Side-chain swaps in a minibinder against a fungal ACB domain protein

The target is an ACB (acyl-CoA-binding) domain-containing protein from Sordariomycetes. Its sequence is: MATSEAFQKAAEDSKKLTSKPDNDDLLDLYALYKVANGEDFSKAPAPGMFDLKGKAKYNAWRKVVDEGVKPEQAQEKYIAKVEEMKTKYGYDENKEPEAVGAS

The binder is a 90-residue minibinder, which starts as: SPLAWIDKYIYLEVMKEYPAWVREFARLIEIYLKYASEREARRMFREIRDALETIIYNMRKYAPGGRIGNPELYRKAKELLKIVKEYLGE

The two are predicted to dock like this:
């Protein structure tokens, strides 16, 4: 599923917040991103008994799917959510994006 | 990927709970070894194994500058993992 230029910009902006977002906001953003990219929730593995992070992510994703949010709607909601988070947590366009895994 | 940075931030919050979880796993292992049937113990220990493997992996993956931030907890998690894996025959 193709994603809009505005969505792609929002995804880049989300990596440049200047304070740590609350977990609820992060989970909402995660769930909207999964749906926006057209990922198939029916293929999501059920999290293990003690996998608290996996449970939170699974439940957040399920909630967006259960609300009937379609990929295009999820892109729009994601963009709006990122703008809200930029105000709430601060944003620096010159900040180096958060690195993945190798740090 | 935007998901990877989100995952890192969720990890940083979740890791604050790791000492409590490792203590709880130690208690559960003791209880199940003492009172549970073999079937019940194996079932619980598979879940504990998966959780401990995740904890150990994340503590290494997100270690600042390659240094484990809580080496005593890391050693305890590995000790418990060894116990449950030996019980499971792994």
């Amino acid at each position: 599923m193709a994603t809009s230029e505005a969505f792609q910009k929002a995804a880049e902006d989300s990596k440049k917040l200047t304070s740590k977002p609350d977990n609820d906001d992060l989970l909402d953003l995660y769930a909207l991103y999964k749906v926006a990219n057209g990922e198939d929730f029916s293929k999501a593995p059920a999290p293990g008994m003690f996998d608290l992070k996996g449970k939170a992510k699974y439940n957040a994703w399920r909630k967006v799917v259960d609300e009937g949010v379609k990929p295009e709607q999820a892109q729009e909601k994601y963009i709006a959510k990122v703008e809200e988070m930029k105000t709430k947590y601060g944003y620096d366009e010159n900040k180096e994006p958060e690195a993945v895994g190798a740090s | 990927s935007p998901l990877a940075w989100i995952d890192k931030y969720i990890y940083l919050e979740v890791m604050k709970e790791y000492p409590a979880w490792v203590r709880e796993f130690a208690r559960l292992i003791e209880i199940y070894l003492k009172y549970a049937s073999e079937r019940e113990a194996r079932r619980m220990f598979r879940e504990i194994r998966d959780a401990l493997e995740t904890i150990i992996y994340n503590m290494r993956k997100y270690a600042p500058g390659g240094r484990i931030g809580n080496p005593e907890l890391y050693r305890k998690a590995k000790e418990l993992l060894k116990i449950v894996k030996e019980y499971l025959g792994e």

The site spans several helices and loops of the target. It includes nonpolar and aromatic residues such as Leu26, Leu29, Tyr30, Met49 and Phe50, and charged ones such as Lys20, Lys53, Lys57 and Glu98.

Every structure and change in binding here is predicted by computation, not measured. Each trial makes one swap in the current lead, the best design so far. At first this is the starting design, which cannot be placed on the target with confidence.

Trial 1 is E47F, in binder helix 2. With this swap included, the binder is predicted to underperform the current lead. Neither the glutamate nor the phenylalanine version has a reliable pose, so contacts cannot explain the difference. Glu47 stays.

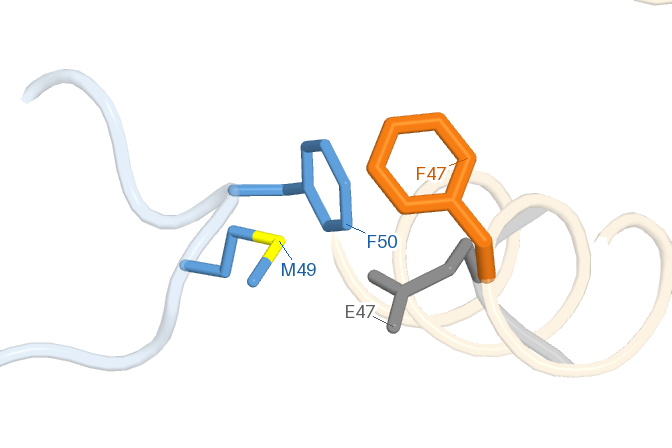
E47F near target Met49 and Phe50, with the old binder laid onto the new pose, the old side chain gray, the new one orange and target residues blue. Each close-up shows one of several predicted models, with close polar atoms joined by dashes; the text counts only contacts that most of the models share.

In trial 2, the binder with I10L, in helix 1, is predicted to outbind the current lead. A confident pose now appears, with binder Leu10 against target Asn23, Leu26, Lys53 and Lys57. Leucine is the same size as isoleucine but branches farther from the backbone, which may suit both the helix and this surface. I10L is carried forward.

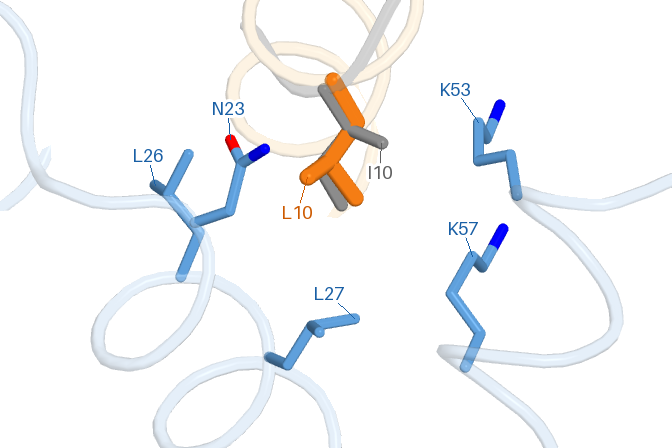
I10L with target Asn23, Leu26, Leu27, Lys53 and Lys57.

Trial 3 is I48W, in helix 2. Relative to the current lead, it greatly weakens the predicted association. Binder Ile48 only grazes target Phe50, and with tryptophan the pose becomes uncertain. A light contact need not mean spare room, and the large indole ring probably does not fit.

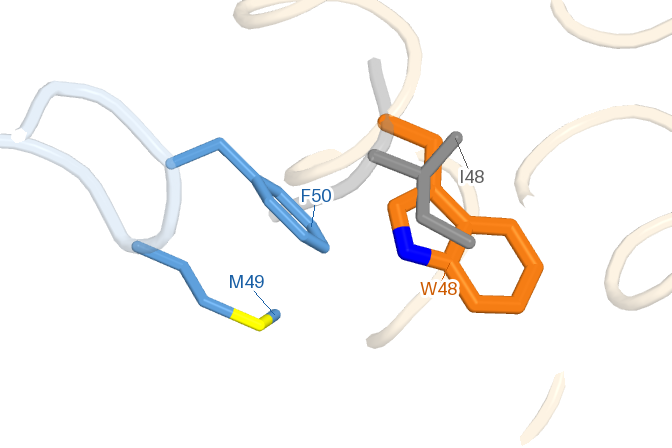
I48W with target Met49 and Phe50.

Trial 4 is L3A, near the start of helix 1. Put simply, it is expected to make the binder stick far less tightly. Binder Leu3 rests against target Tyr30 and Tyr33, whereas the alanine variant has no dependable placement. A methyl group is probably too short to cover those aromatic rings.

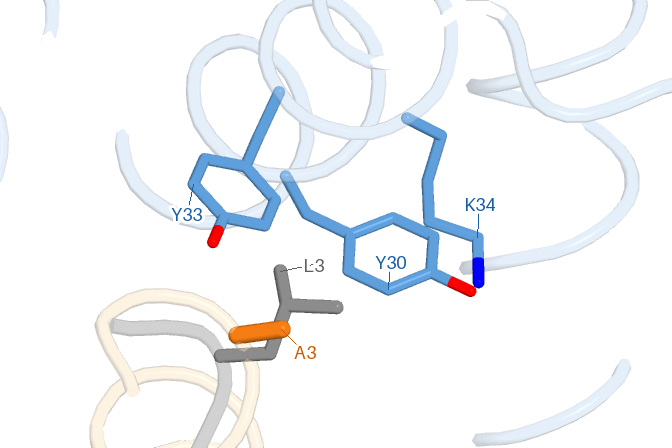
L3A with target Tyr30, Tyr33 and Lys34.

Following I6K in trial 5, predicted binding is reduced. Ile6, in binder helix 1, nestles against target Leu26, Leu29 and Tyr30, and lysine leaves the pose unresolved. The likely cost is putting a charge into a largely nonpolar patch.

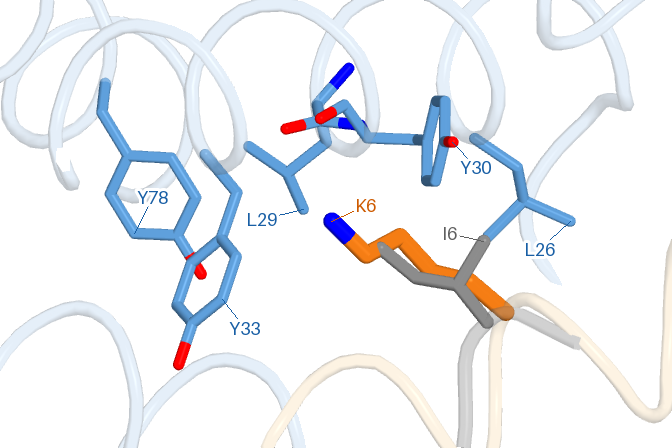
I6K with target Leu26, Leu29, Tyr30, Tyr33 and Tyr78.

Trial 6 is L10F. As long as it is included, the binder is expected to underperform the current lead. The ring keeps leucine's contacts with target Asn23, Leu26 and Lys53, and gains Leu27 but loses Lys57. Binder Leu28 also settles against target Phe50. The new contacts evidently do not compensate, perhaps because a rigid ring fits here less well than leucine.

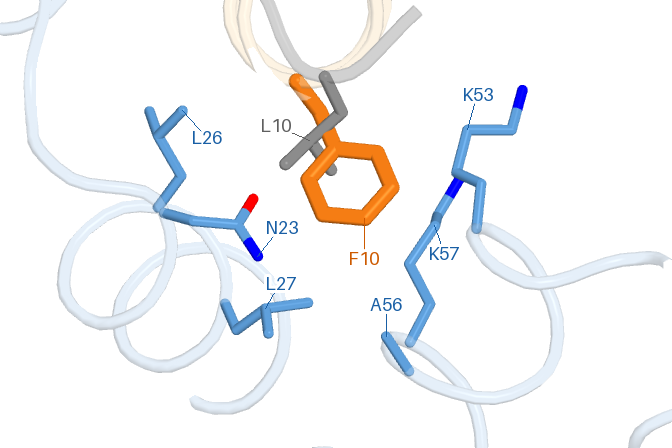
L10F with target Asn23, Leu26, Leu27, Lys53, Ala56 and Lys57.

In trial 7, the binder with L28F, in helix 1, falls far behind the current lead in predicted binding. Binder Leu28 just brushes target Phe50, and the variant cannot be placed reliably. The extra bulk may crowd the target loop or the binder's own helices.

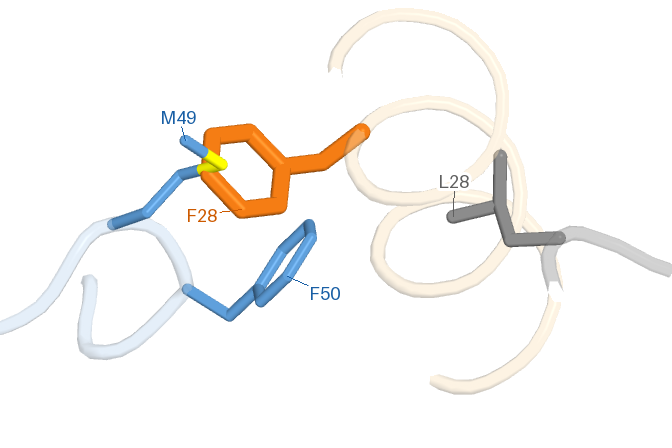
L28F near target Met49 and Phe50, with the variant laid onto the earlier design's pose.

Trial 8 is E47R, which weakens the modelled association relative to the current lead. In the lead, binder Glu47 hydrogen-bonds to the backbone of target Met49 and lies against Met49 and Phe50. With arginine there is no clear pose. Neither arginine nor the earlier phenylalanine can accept a hydrogen bond as a carboxylate does, which may account for both results.

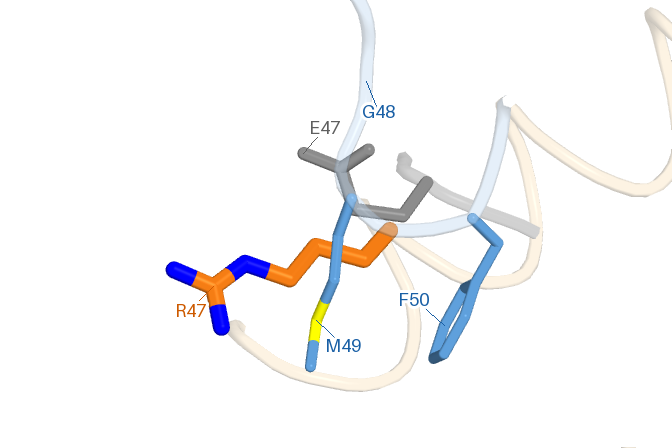
E47R with target Gly48, Met49 and Phe50.

Trial 9 is K8R, in helix 1. In short, the binder is predicted to stick about as before. Both lysine and arginine form a salt bridge with target Glu98, so either positive side chain seems to serve. Elsewhere, binder Glu13 gains a salt bridge with target Lys20, while binder Tyr11 loses its packing against target Lys53. The lead keeps Lys8.

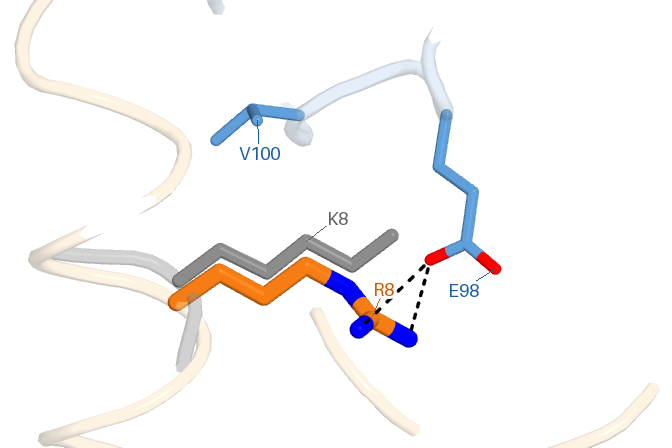
K8R with target Glu98 and Val100.

Following A4S in trial 10, computed binding is essentially unaltered. Neither alanine nor serine at this helix 1 position touches the target steadily, which probably explains the tolerance. Binder Leu10 picks up a contact with target Leu27, but the swap is not kept.

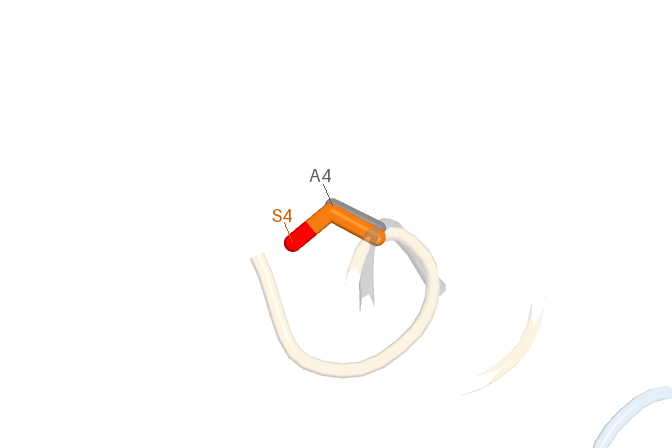
A4S, with no target residue close enough to be drawn.

Trial 11 is D7Q, also in helix 1. With it in place, the binder is predicted to underperform the current lead by a wide margin. Binder Asp7 forms salt bridges with target Lys53 and Lys57. Neutral glutamine cannot make these, which is the likely reason the pose is no longer well defined.

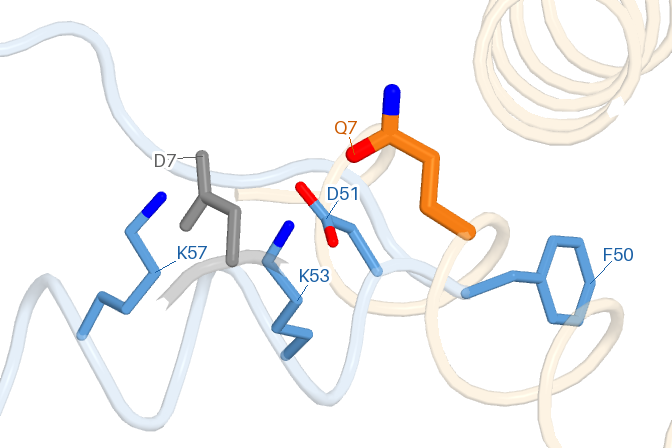
D7Q near target Phe50, Asp51, Lys53 and Lys57, with the variant laid onto the earlier design's pose.

In trial 12, the binder with D7T trails the current lead badly in predicted binding. Threonine is closer to aspartate in size, yet the pose is again uncertain. Since neither a long nor a short polar residue substitutes, the two target lysines appear to need a negative partner.

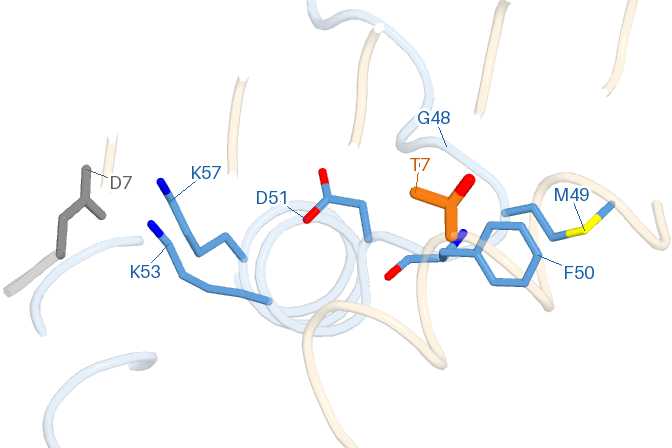
D7T near target Phe50, Asp51, Lys53 and Lys57, with the variant laid onto the earlier design's pose.

Trial 13 is I6E. Compared with the current lead, it sharply weakens the predicted association. Isoleucine's fit against target Leu26, Leu29 and Tyr30 gives way to an unsettled pose. Both signs of charge now fare poorly here, suggesting that this patch calls for a hydrophobic side chain.

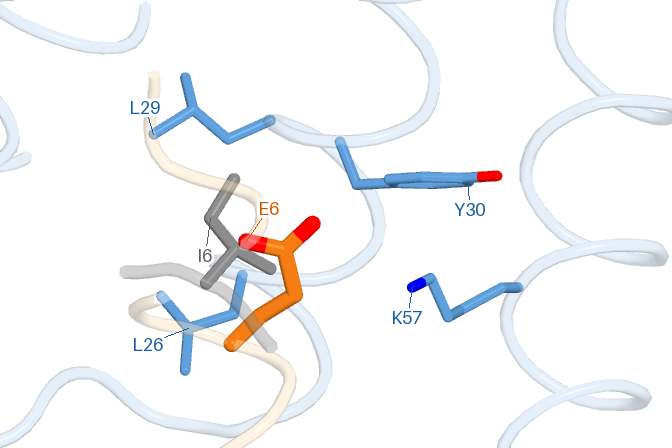
I6E with target Leu26, Leu29, Tyr30 and Lys57.

Trial 14 is E47Y. Put simply, it makes the modelled binder stick far less tightly, and no trustworthy pose remains. Tyrosine can form hydrogen bonds, but its hydroxyl sits at the end of a bulky ring and probably cannot meet the backbone of target Met49 as glutamate does.

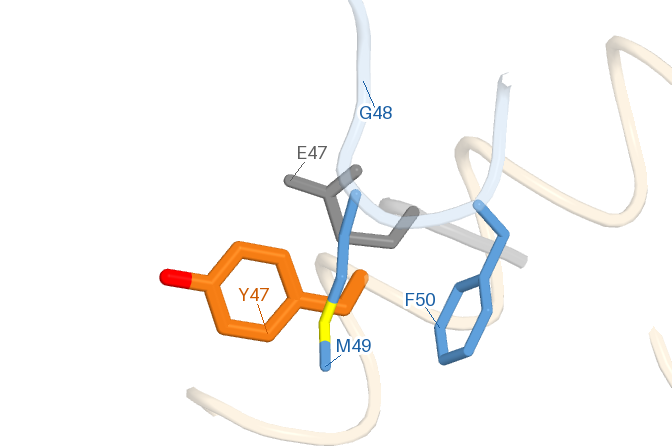
E47Y with target Gly48, Met49 and Phe50.

Following W21L in trial 15, predicted binding is enhanced. Trp21, in binder helix 1, only skims target Phe50 and Leu52, and leucine skims Phe50 alone. Elsewhere, binder Leu10 reaches target Leu27, and binder Glu13 meets target Asn23 and forms a salt bridge with Lys20, though binder Tyr11 eases away from target Lys53. The local contacts do not explain the gain, but the smaller residue may let the helix seat differently. W21L joins the lead.

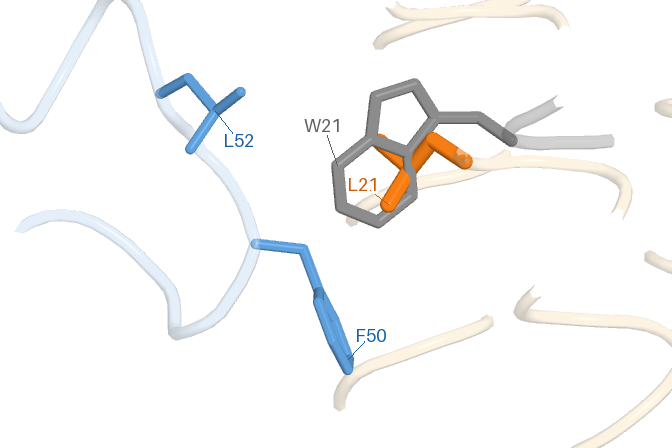
W21L with target Phe50 and Leu52.

Trial 16 repeats E47F, now on the I10L+W21L design. As long as this swap is included, the binder is expected to underperform the current lead. Phenylalanine gives up the hydrogen bond and packing with target Met49, and hardly reaches Phe50. Binder Tyr11 gains contact with target Lys53 and hydrogen bonds to Asp51 and the Gly54 backbone. However, binder Leu10 loses target Lys53, and binder Glu13 loses target Lys20 and Asn23. Glu47 thus seems to help position the whole binder.

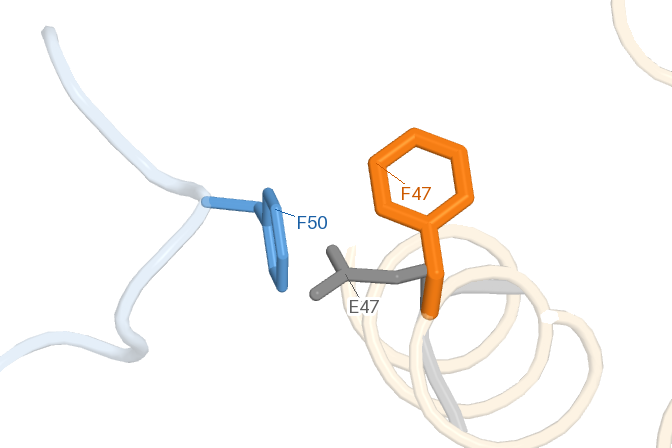
E47F near target Phe50, with the old binder laid onto the new pose.

In trial 17, the binder with L10Q is predicted to fall far short of the current lead. Leucine touches target Leu26, Leu27, Lys53 and Lys57, of which glutamine retains only Lys57. Binder Ile6 also loses target Leu29. A polar amide is probably a poor match for the target's leucines and the hydrocarbon stems of its lysines.

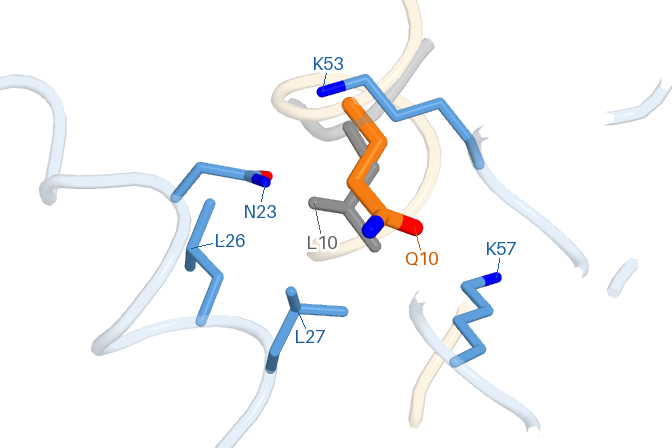
L10Q with target Asn23, Leu26, Leu27, Lys53 and Lys57.

Trial 18 is Y11D, in helix 1. Relative to the current lead, it greatly strengthens the predicted association. Tyrosine makes only glancing contact with target Lys53, whereas aspartate sits against it and forms a salt bridge. This adds a negative charge one helical turn from binder Asp7, and it appears to outweigh a lost contact between binder Ala51 and target Phe50. Y11D is carried forward.

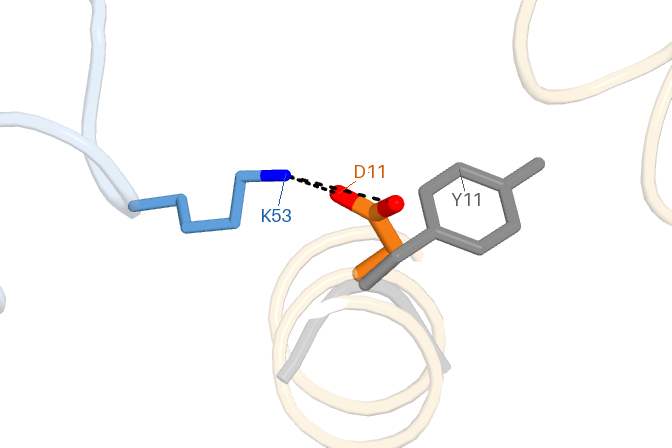
Y11D with target Lys53.

Trial 19 is W5E, in helix 1. In plain terms, the binder is expected to stick much as before. Binder Trp5 spreads across target Ser14, Lys15, Pro21, Leu26 and Leu29. Glutamate loses this packing and sits near the like charge of target Glu98, while binder Pro2 gains contact with target Lys15. These contacts do not explain why the swap makes so little difference. The lead keeps Trp5.

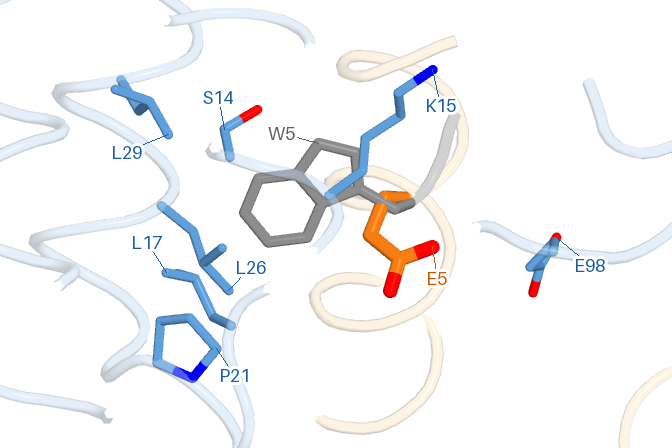
W5E with target Ser14, Lys15, Leu17, Pro21, Leu26, Leu29 and Glu98.

The best design overall is I10L+W21L+Y11D, which has a confidently modelled interface and is predicted to bind far better than the start. Its sequence is: SPLAWIDKYLDLEVMKEYPALVREFARLIEIYLKYASEREARRMFREIRDALETIIYNMRKYAPGGRIGNPELYRKAKELLKIVKEYLGE

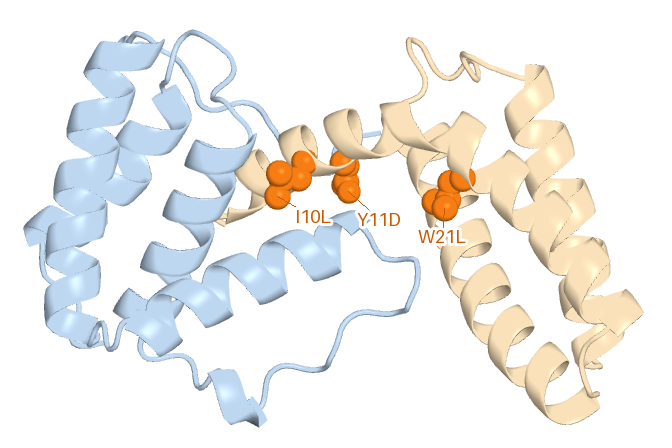
The whole final complex, with the target pale blue, the binder pale orange and the side chains that differ from the start as orange spheres.

Against this target, the predictions favor a binder whose first helix combines a hydrophobic face with well-placed acids. Binder Leu3, Ile6 and Leu10 cover the target surface running from Leu26 to Tyr33, and at position 10 leucine is preferred over isoleucine, phenylalanine and glutamine. Binder Asp7 pairs with target Lys53 and Lys57, and binder Asp11 adds a salt bridge to Lys53. At the target's Met49 and Phe50 loop, the predictions favor binder Glu47 with its hydrogen bond to the backbone, along with aliphatic residues at binder positions 21, 28 and 48.

The predictions disfavor shrinking binder position 3 to alanine, charging position 6, neutralizing position 7, making position 10 polar, replacing Glu47 with an aromatic residue or arginine, and placing large rings at positions 21, 28 or 48. They leave more freedom elsewhere, accepting alanine or serine at position 4, lysine or arginine at position 8, and even glutamate in place of Trp5.